Engineer: The site on Hahella chaperone NapD is mostly beta strand, mixing greasy side chains with charged ones and backbone groups that need hydrogen-bond partners. How can a 76-residue minibinder satisfy them all?

The target is: MEQDEHIVSFLIQCAPQRVTFLSQQLHQPPTQEVTHSEHVGKIVVVMATTCRETVSNFLNDTPHLAGVYSVNLIYHHCERASELDRNMS

The starting binder is: SRRRRRKARVIAKFIQKFFDEDINEDSIEEAVRVIKENFDKDDIREIREALRRLAENSGDDEQARFLKRLESLLEQ

A model of the two together, with the target as the first chain:
Amino acid sequence: MEQDEHIVSFLIQCAPQRVTFLSQQLHQPPTQEVTHSEHVGKIVVVMATTCRETVSNFLNDTPHLAGVYSVNLIYHHCERASELDRNMS
Amino acid sequence: SRRRRRKARVIAKFIQKFFDEDINEDSIEEAVRVIKENFDKDDIREIREALRRLAENSGDDEQARFLKRLESLLEQ
């Protein structure tokens, strides 16, 4: 069964004093990278997954974490993994 | 999809680096040069869309203004 691959980046705005804790909490599979600014409450999460529900769950669940003001999708690319490999020779 | 996955990570890391630094006139000019040197037209189109979303979601009017300026300078 061929699957769609979702590559997404999220911007999380949060209380500055929560940034380190939230970054550690969010650095779990399928998250590939979590980066943050020490001076401001902004965290960027990069995620790659074949499961669309993982993306929607992140958007729905993460705003409920203590200290999170907003979660916004800033980059989303979706494509069939096997088709792309053949077309990118 | 490995190539596309790498491009998405590079774009996301570049956007995060831009957020980690204070935005000013000098950093905007450098950012434009770096983006144009490292990304093709399709990638730049996606970067511009991401910059528009960041500006719309910014809680800082001055940062939003600089993000919009960066986005407009990438117009061909």

Analyst: The starting design has no reliable pose on the target. All structures and changes in binding here are computed, not measured.

Engineer: Take E46Q, in the binder's helix 3, where Glu46 has no dependable contacts. Does it weaken or strengthen predicted binding?

Analyst: Strengthens. A pose emerges, with Gln46 hydrogen-bonding to the backbone of target His76. An amide can donate a hydrogen bond where a carboxylate cannot, which may explain it. This mutant becomes the working design.

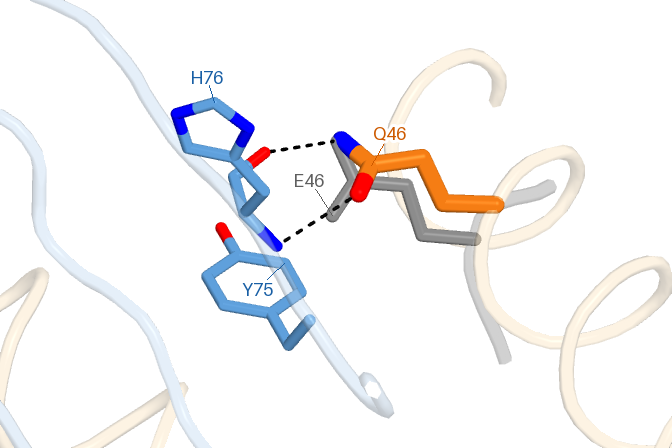
E46Q near target Tyr75 and His76, with the old binder laid onto the new pose; old side chains are gray, new ones orange and target residues blue. These views use one predicted model apiece and draw its polar contacts as dashes; only those that persist from model to model count as bonds in the text.

Engineer: Lys7, in helix 1, grazes target Tyr75, and Gln46 has that backbone bond. Does K7L with Q46W weaken or strengthen the association?

Analyst: Weakens it greatly in the prediction, leaving no reliable pose. Replacing the amide with a bulky ring is a plausible cause, but either substitution could be responsible.

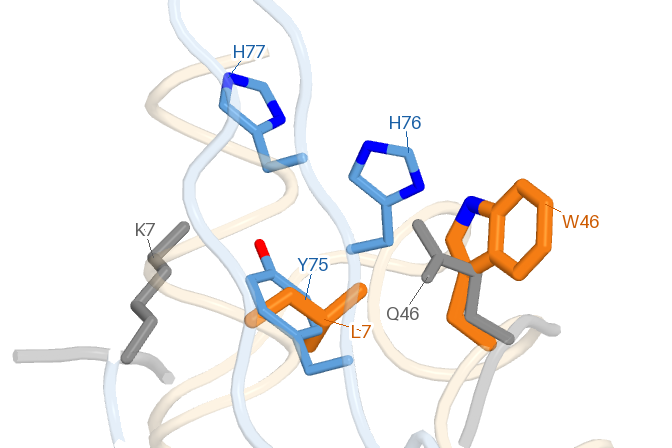
Q46W and K7L, overlaid on the earlier pose, with target Tyr75, His76 and His77.

Engineer: Ile11, in helix 1, rests against target Ile74 and Tyr75. Is I11A worth pursuing?

Analyst: Not for binding; the prediction is about unchanged. Ala11 only brushes both, so that packing seems dispensable. Ile11 stays.

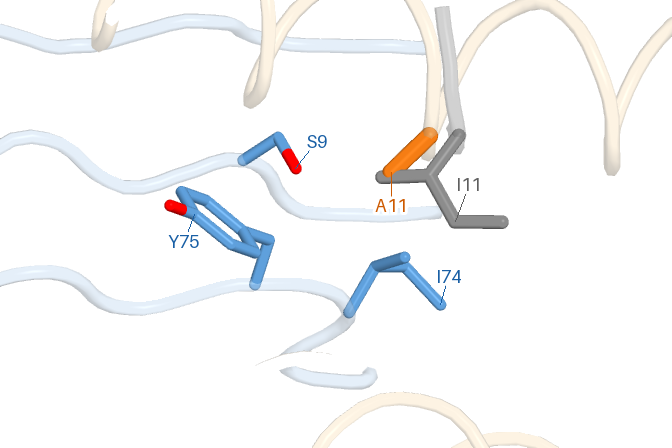
I11A with target Ser9, Ile74 and Tyr75.

Engineer: Arg5, in helix 1, forms a salt bridge with target Glu5 and lies against Ile7 and Ala48. Is R5K deleterious?

Analyst: No, it is predicted to be neutral. Lys5 keeps only the Ile7 contact, suggesting the salt bridge adds little. Arg5 stays.

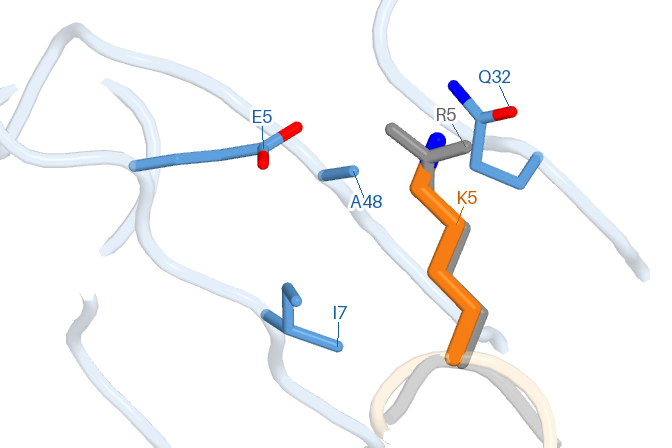
R5K with target Glu5, Ile7, Gln32 and Ala48.

Engineer: Its neighbour Arg4 hydrogen-bonds to target His77 and leans on it. Characterise the effect of R4Y.

Analyst: Favourable: predicted binding improves greatly. Tyr4 lies against His77 without the hydrogen bond. A ring may suit the histidine better than a flexible cation from a run of arginines. R4Y joins the working design.

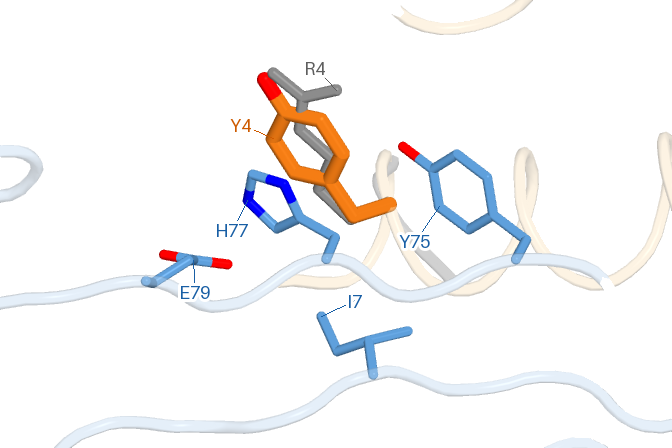
R4Y with target Ile7, Tyr75, His77 and Glu79.

Engineer: Ala8, in helix 1, makes a backbone hydrogen bond to target Ser9 and nestles against Tyr75. Does A8R weaken or strengthen binding?

Analyst: Weakens it sharply in the model, and no credible pose remains. The helix probably sits too close to the sheet here to admit arginine.

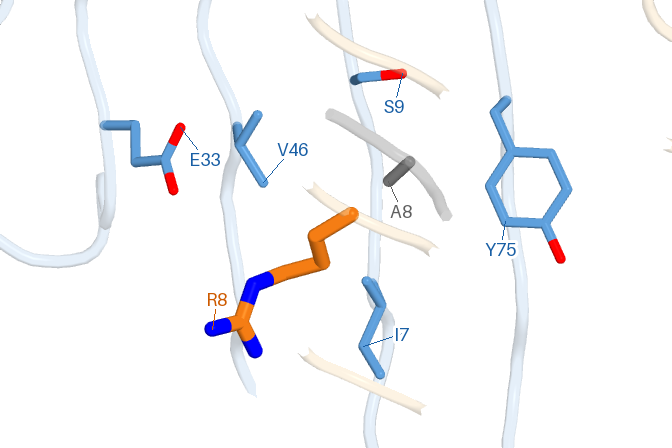
A8R, overlaid on the earlier pose, with target Ile7, Ser9, Glu33, Val46 and Tyr75.

Engineer: Asp43, in helix 3, just reaches target Tyr75. Does D43I weaken or strengthen the association?

Analyst: Weakens it, as predicted. Ile43 touches Tyr75 just as lightly, and binder Tyr4 gains contact with target Ile7. The contacts don't explain the loss.

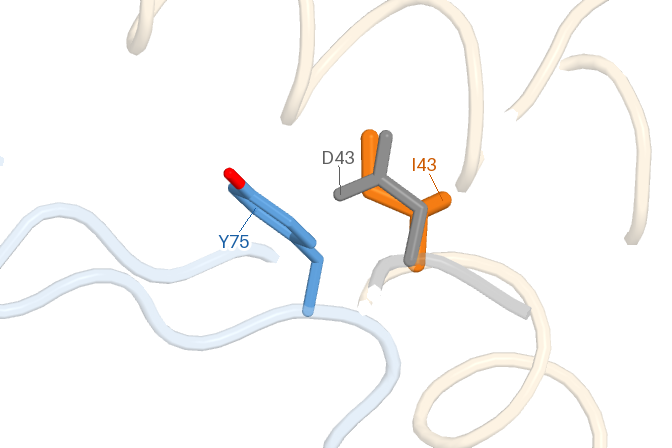
D43I with target Tyr75.

Engineer: Arg53, in helix 3, hydrogen-bonds to the backbone of target Leu73. Is R53A worth pursuing?

Analyst: No, it is predicted to bind worse. Ala53 merely skims target Asn72. A long hydrogen-bond donor seems necessary to reach that backbone.

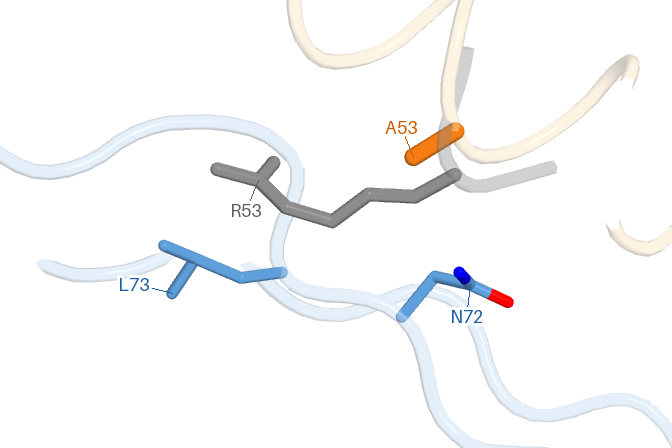
R53A with target Asn72 and Leu73.

Engineer: Lys13, in helix 1, contacts target Val44, and Ala50, in helix 3, sits against target Ile74. Is K13A with A50I deleterious?

Analyst: Yes, severely so in the prediction, with no dependable pose. Isoleucine may crowd the strand, or shortening Lys13 may remove useful support; this mutant cannot separate the two.

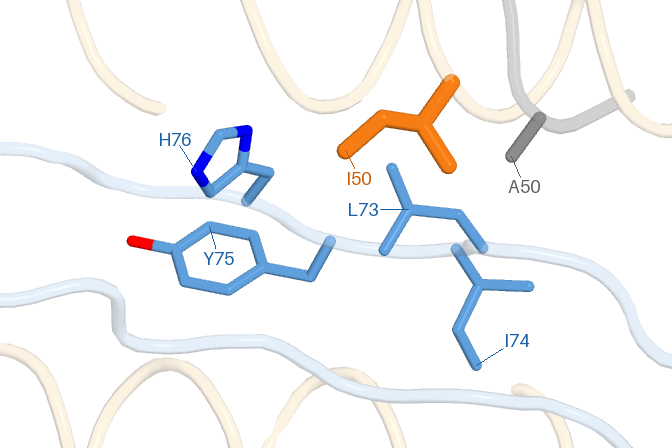
A50I with target Leu73, Ile74, Tyr75 and His76.

Engineer: Asp43 grazes target Tyr75, while Leu54, also in helix 3, packs against target Leu11, Asn72 and Ile74. Characterise D43H with L54Q.

Analyst: Unfavourable: predicted binding suffers badly, and the pose becomes uncertain. A polar amide could be costly on that largely greasy patch, but replacing Asp43 alone with isoleucine also hurts, so the blame stays open.

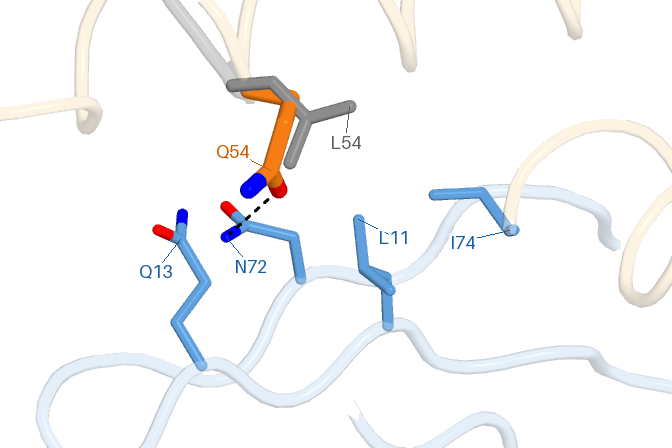
L54Q with target Leu11, Gln13, Asn72 and Ile74.

Engineer: Return to Ala8, against target Ser9 and Tyr75. Does A8Y weaken or strengthen binding?

Analyst: Weakens it heavily in the model. Tyr8 touches target Ile7, Tyr75 and His77 and hydrogen-bonds to Tyr75. Yet the Ser9 bond goes, as do contacts from binder Lys7, Leu54 and Asn57 to target Tyr75, Ile74 and Asn72, respectively. As with arginine, bulk here probably stops the binder seating closely.

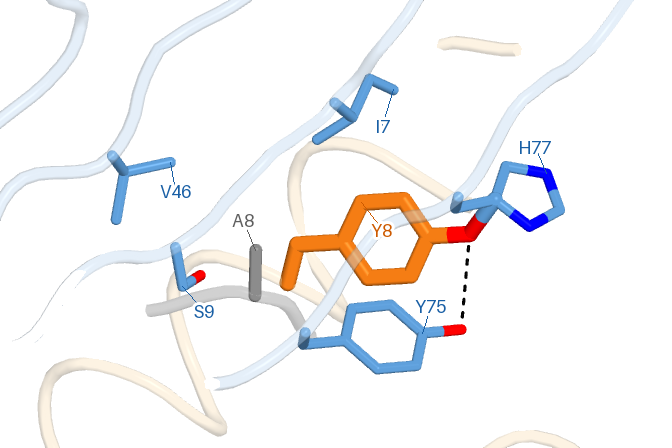
A8Y with target Ile7, Ser9, Val46, Tyr75 and His77.

Engineer: Ser1, in the binder's opening loop, makes backbone hydrogen bonds to target Glu5 and Glu79. Does S1A weaken or strengthen the association?

Analyst: Weakens it in the prediction. Ala1 keeps only the Glu79 bond, although binder Ile11 gains packing on target Ile74. Serine may help position the chain's end, since the lost bond comes from the backbone.

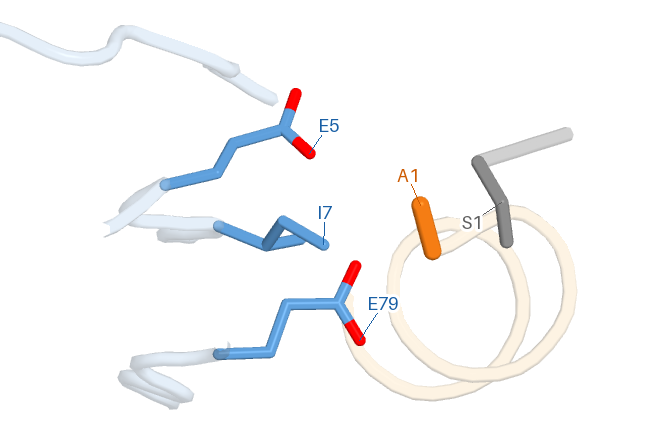
S1A with target Glu5, Ile7 and Glu79.

Engineer: Asp20, in helix 1, hydrogen-bonds to target Ser37 and touches Val40. Is D20A worth pursuing?

Analyst: No, it is expected to bind far worse. Ala20 only skirts target Ser37, Val40 and Lys42, and the pose shifts. Binder residues 12, 16 and 19 gain contacts, while 1, 5 and 7 lose some. The carboxylate may hold the whole helix in register.

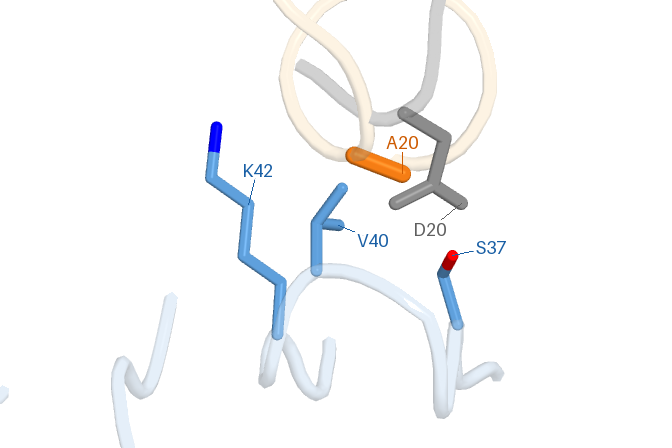
D20A with target Ser37, Val40 and Lys42, the old binder laid onto the new pose.

Engineer: Consider Arg53 again, bonded to the backbone of target Leu73. Is R53F deleterious?

Analyst: Yes, strongly, by prediction. Phe53 hardly reaches target Asn72, while binder Leu54 loses target Ile74 and binder Asn57 loses its bond to Asn72. Like alanine, phenylalanine has no side-chain donor, and its ring may also disturb the neighbours.

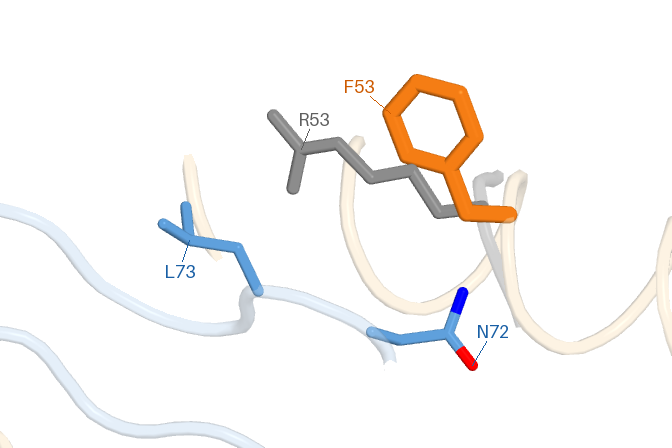
R53F with target Asn72 and Leu73.

Engineer: Asn57, in helix 3, lies against target Ser70 and hydrogen-bonds to Asn72. Characterise N57I.

Analyst: Unfavourable: modelled binding suffers. Ile57 makes only glancing contact with target Gln13, Ser70 and Asn72. This polar corner appears to want a hydrogen-bonding partner.

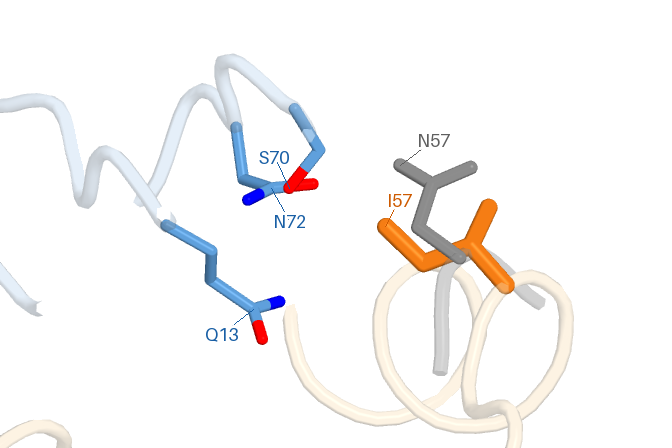
N57I with target Gln13, Ser70 and Asn72.

Engineer: In helix 1, Ile15 contacts target Ile74, and Phe19 contacts target Leu11 and Lys42. Does I15V with F19M weaken or strengthen binding?

Analyst: Strengthens it greatly in the prediction. Val15 just brushes Leu11, and Met19 keeps Lys42. Binder Gln16 now packs against Lys42, and binder Asp20 forms a salt bridge with it. Binder Tyr4 gains target Ile7, though binder Leu54 loses Ile74. Slimmer side chains may let the helix settle better, but neither can be credited alone. Both enter the working design.

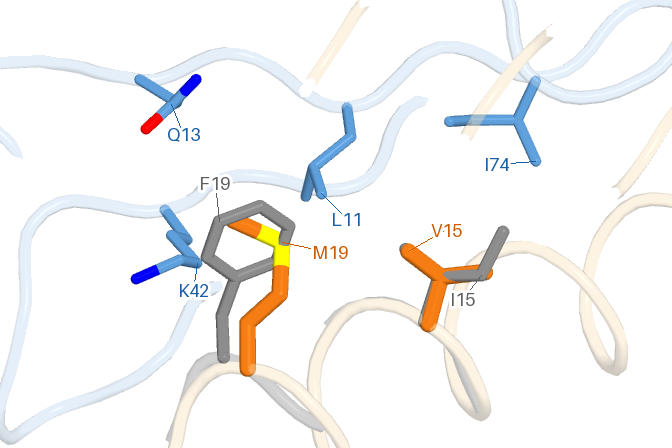
F19M and I15V with target Leu11, Gln13, Lys42 and Ile74.

Engineer: Lys13 now hydrogen-bonds to target Thr35 and rests on Val44. Does K13R weaken or strengthen the association?

Analyst: Does neither, according to the model. Arg13 makes the same contacts, so either long, basic side chain seems to serve. Lys13 stays.

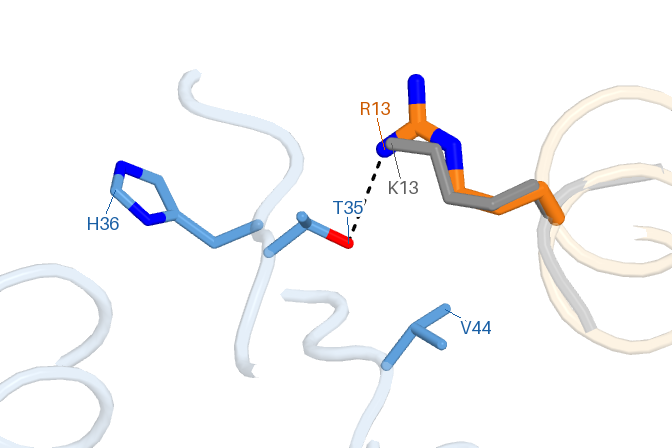
K13R with target Thr35, His36 and Val44.

Engineer: Arg5 still pairs with target Glu5 and lies against Ile7 and Ala48. Is R5A worth pursuing?

Analyst: Not for binding; the prediction barely moves. Ala5 only grazes target Ile7, Gln32 and Val46. As with lysine, losing the salt bridge seems to cost little. Arg5 stays.

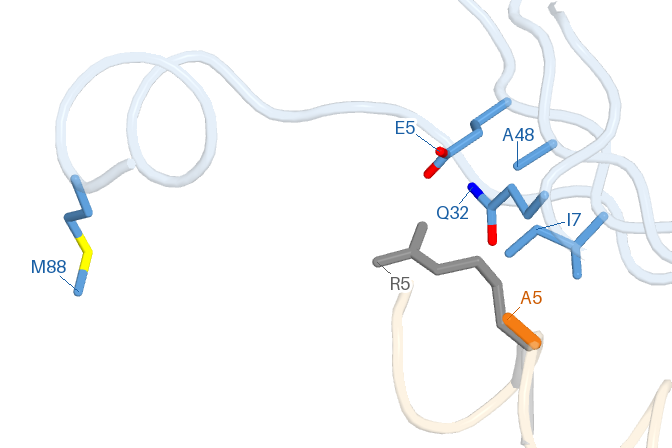
R5A with target Glu5, Ile7, Gln32, Ala48 and Met88.

Engineer: Which design comes out best?

Analyst: The one carrying R4Y, I15V, F19M and E46Q. It has a confidently modelled interface and is predicted to bind far better than the start.

Its sequence is: SRRYRRKARVIAKFVQKFMDEDINEDSIEEAVRVIKENFDKDDIRQIREALRRLAENSGDDEQARFLKRLESLLEQ

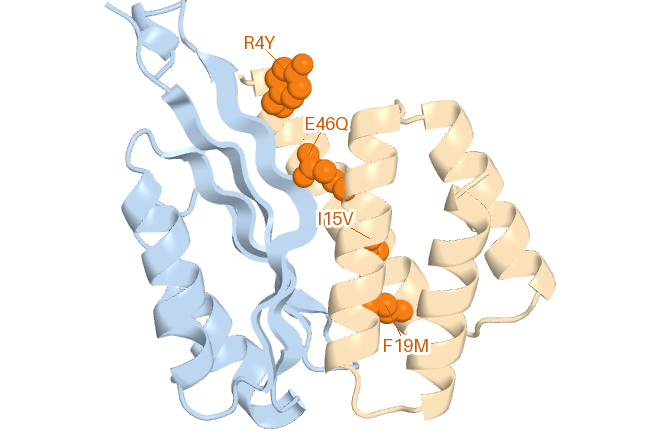
The whole final complex, target pale blue and binder pale orange, with side chains that differ from the start as orange spheres.

Engineer: So what does this target want from a binder?

Analyst: The predictions favor helices 1 and 3 lying close against the sheet. Helix 3 should offer polar partners to the target's strand: Gln46 to the His76 backbone, Arg53 to the Leu73 backbone and Asn57 to Asn72. Ala50 and Leu54 supply packing, though neither is tested alone.

In helix 1, they favor an aromatic Tyr4 against target His77, a small Ala8 beside Ser9 and Tyr75, and the slimmer Val15 and Met19 together. Position 20 wants a carboxylate near target Lys42, and position 13 accepts lysine or arginine by Thr35. Ser1 and Asp43 are best kept, while positions 5 and 11 tolerate trimming.

The predictions argue against bulk at position 8, against stripping Asp20, and against swapping the hydrogen-bonding side chains at 53 and 57 for greasy ones.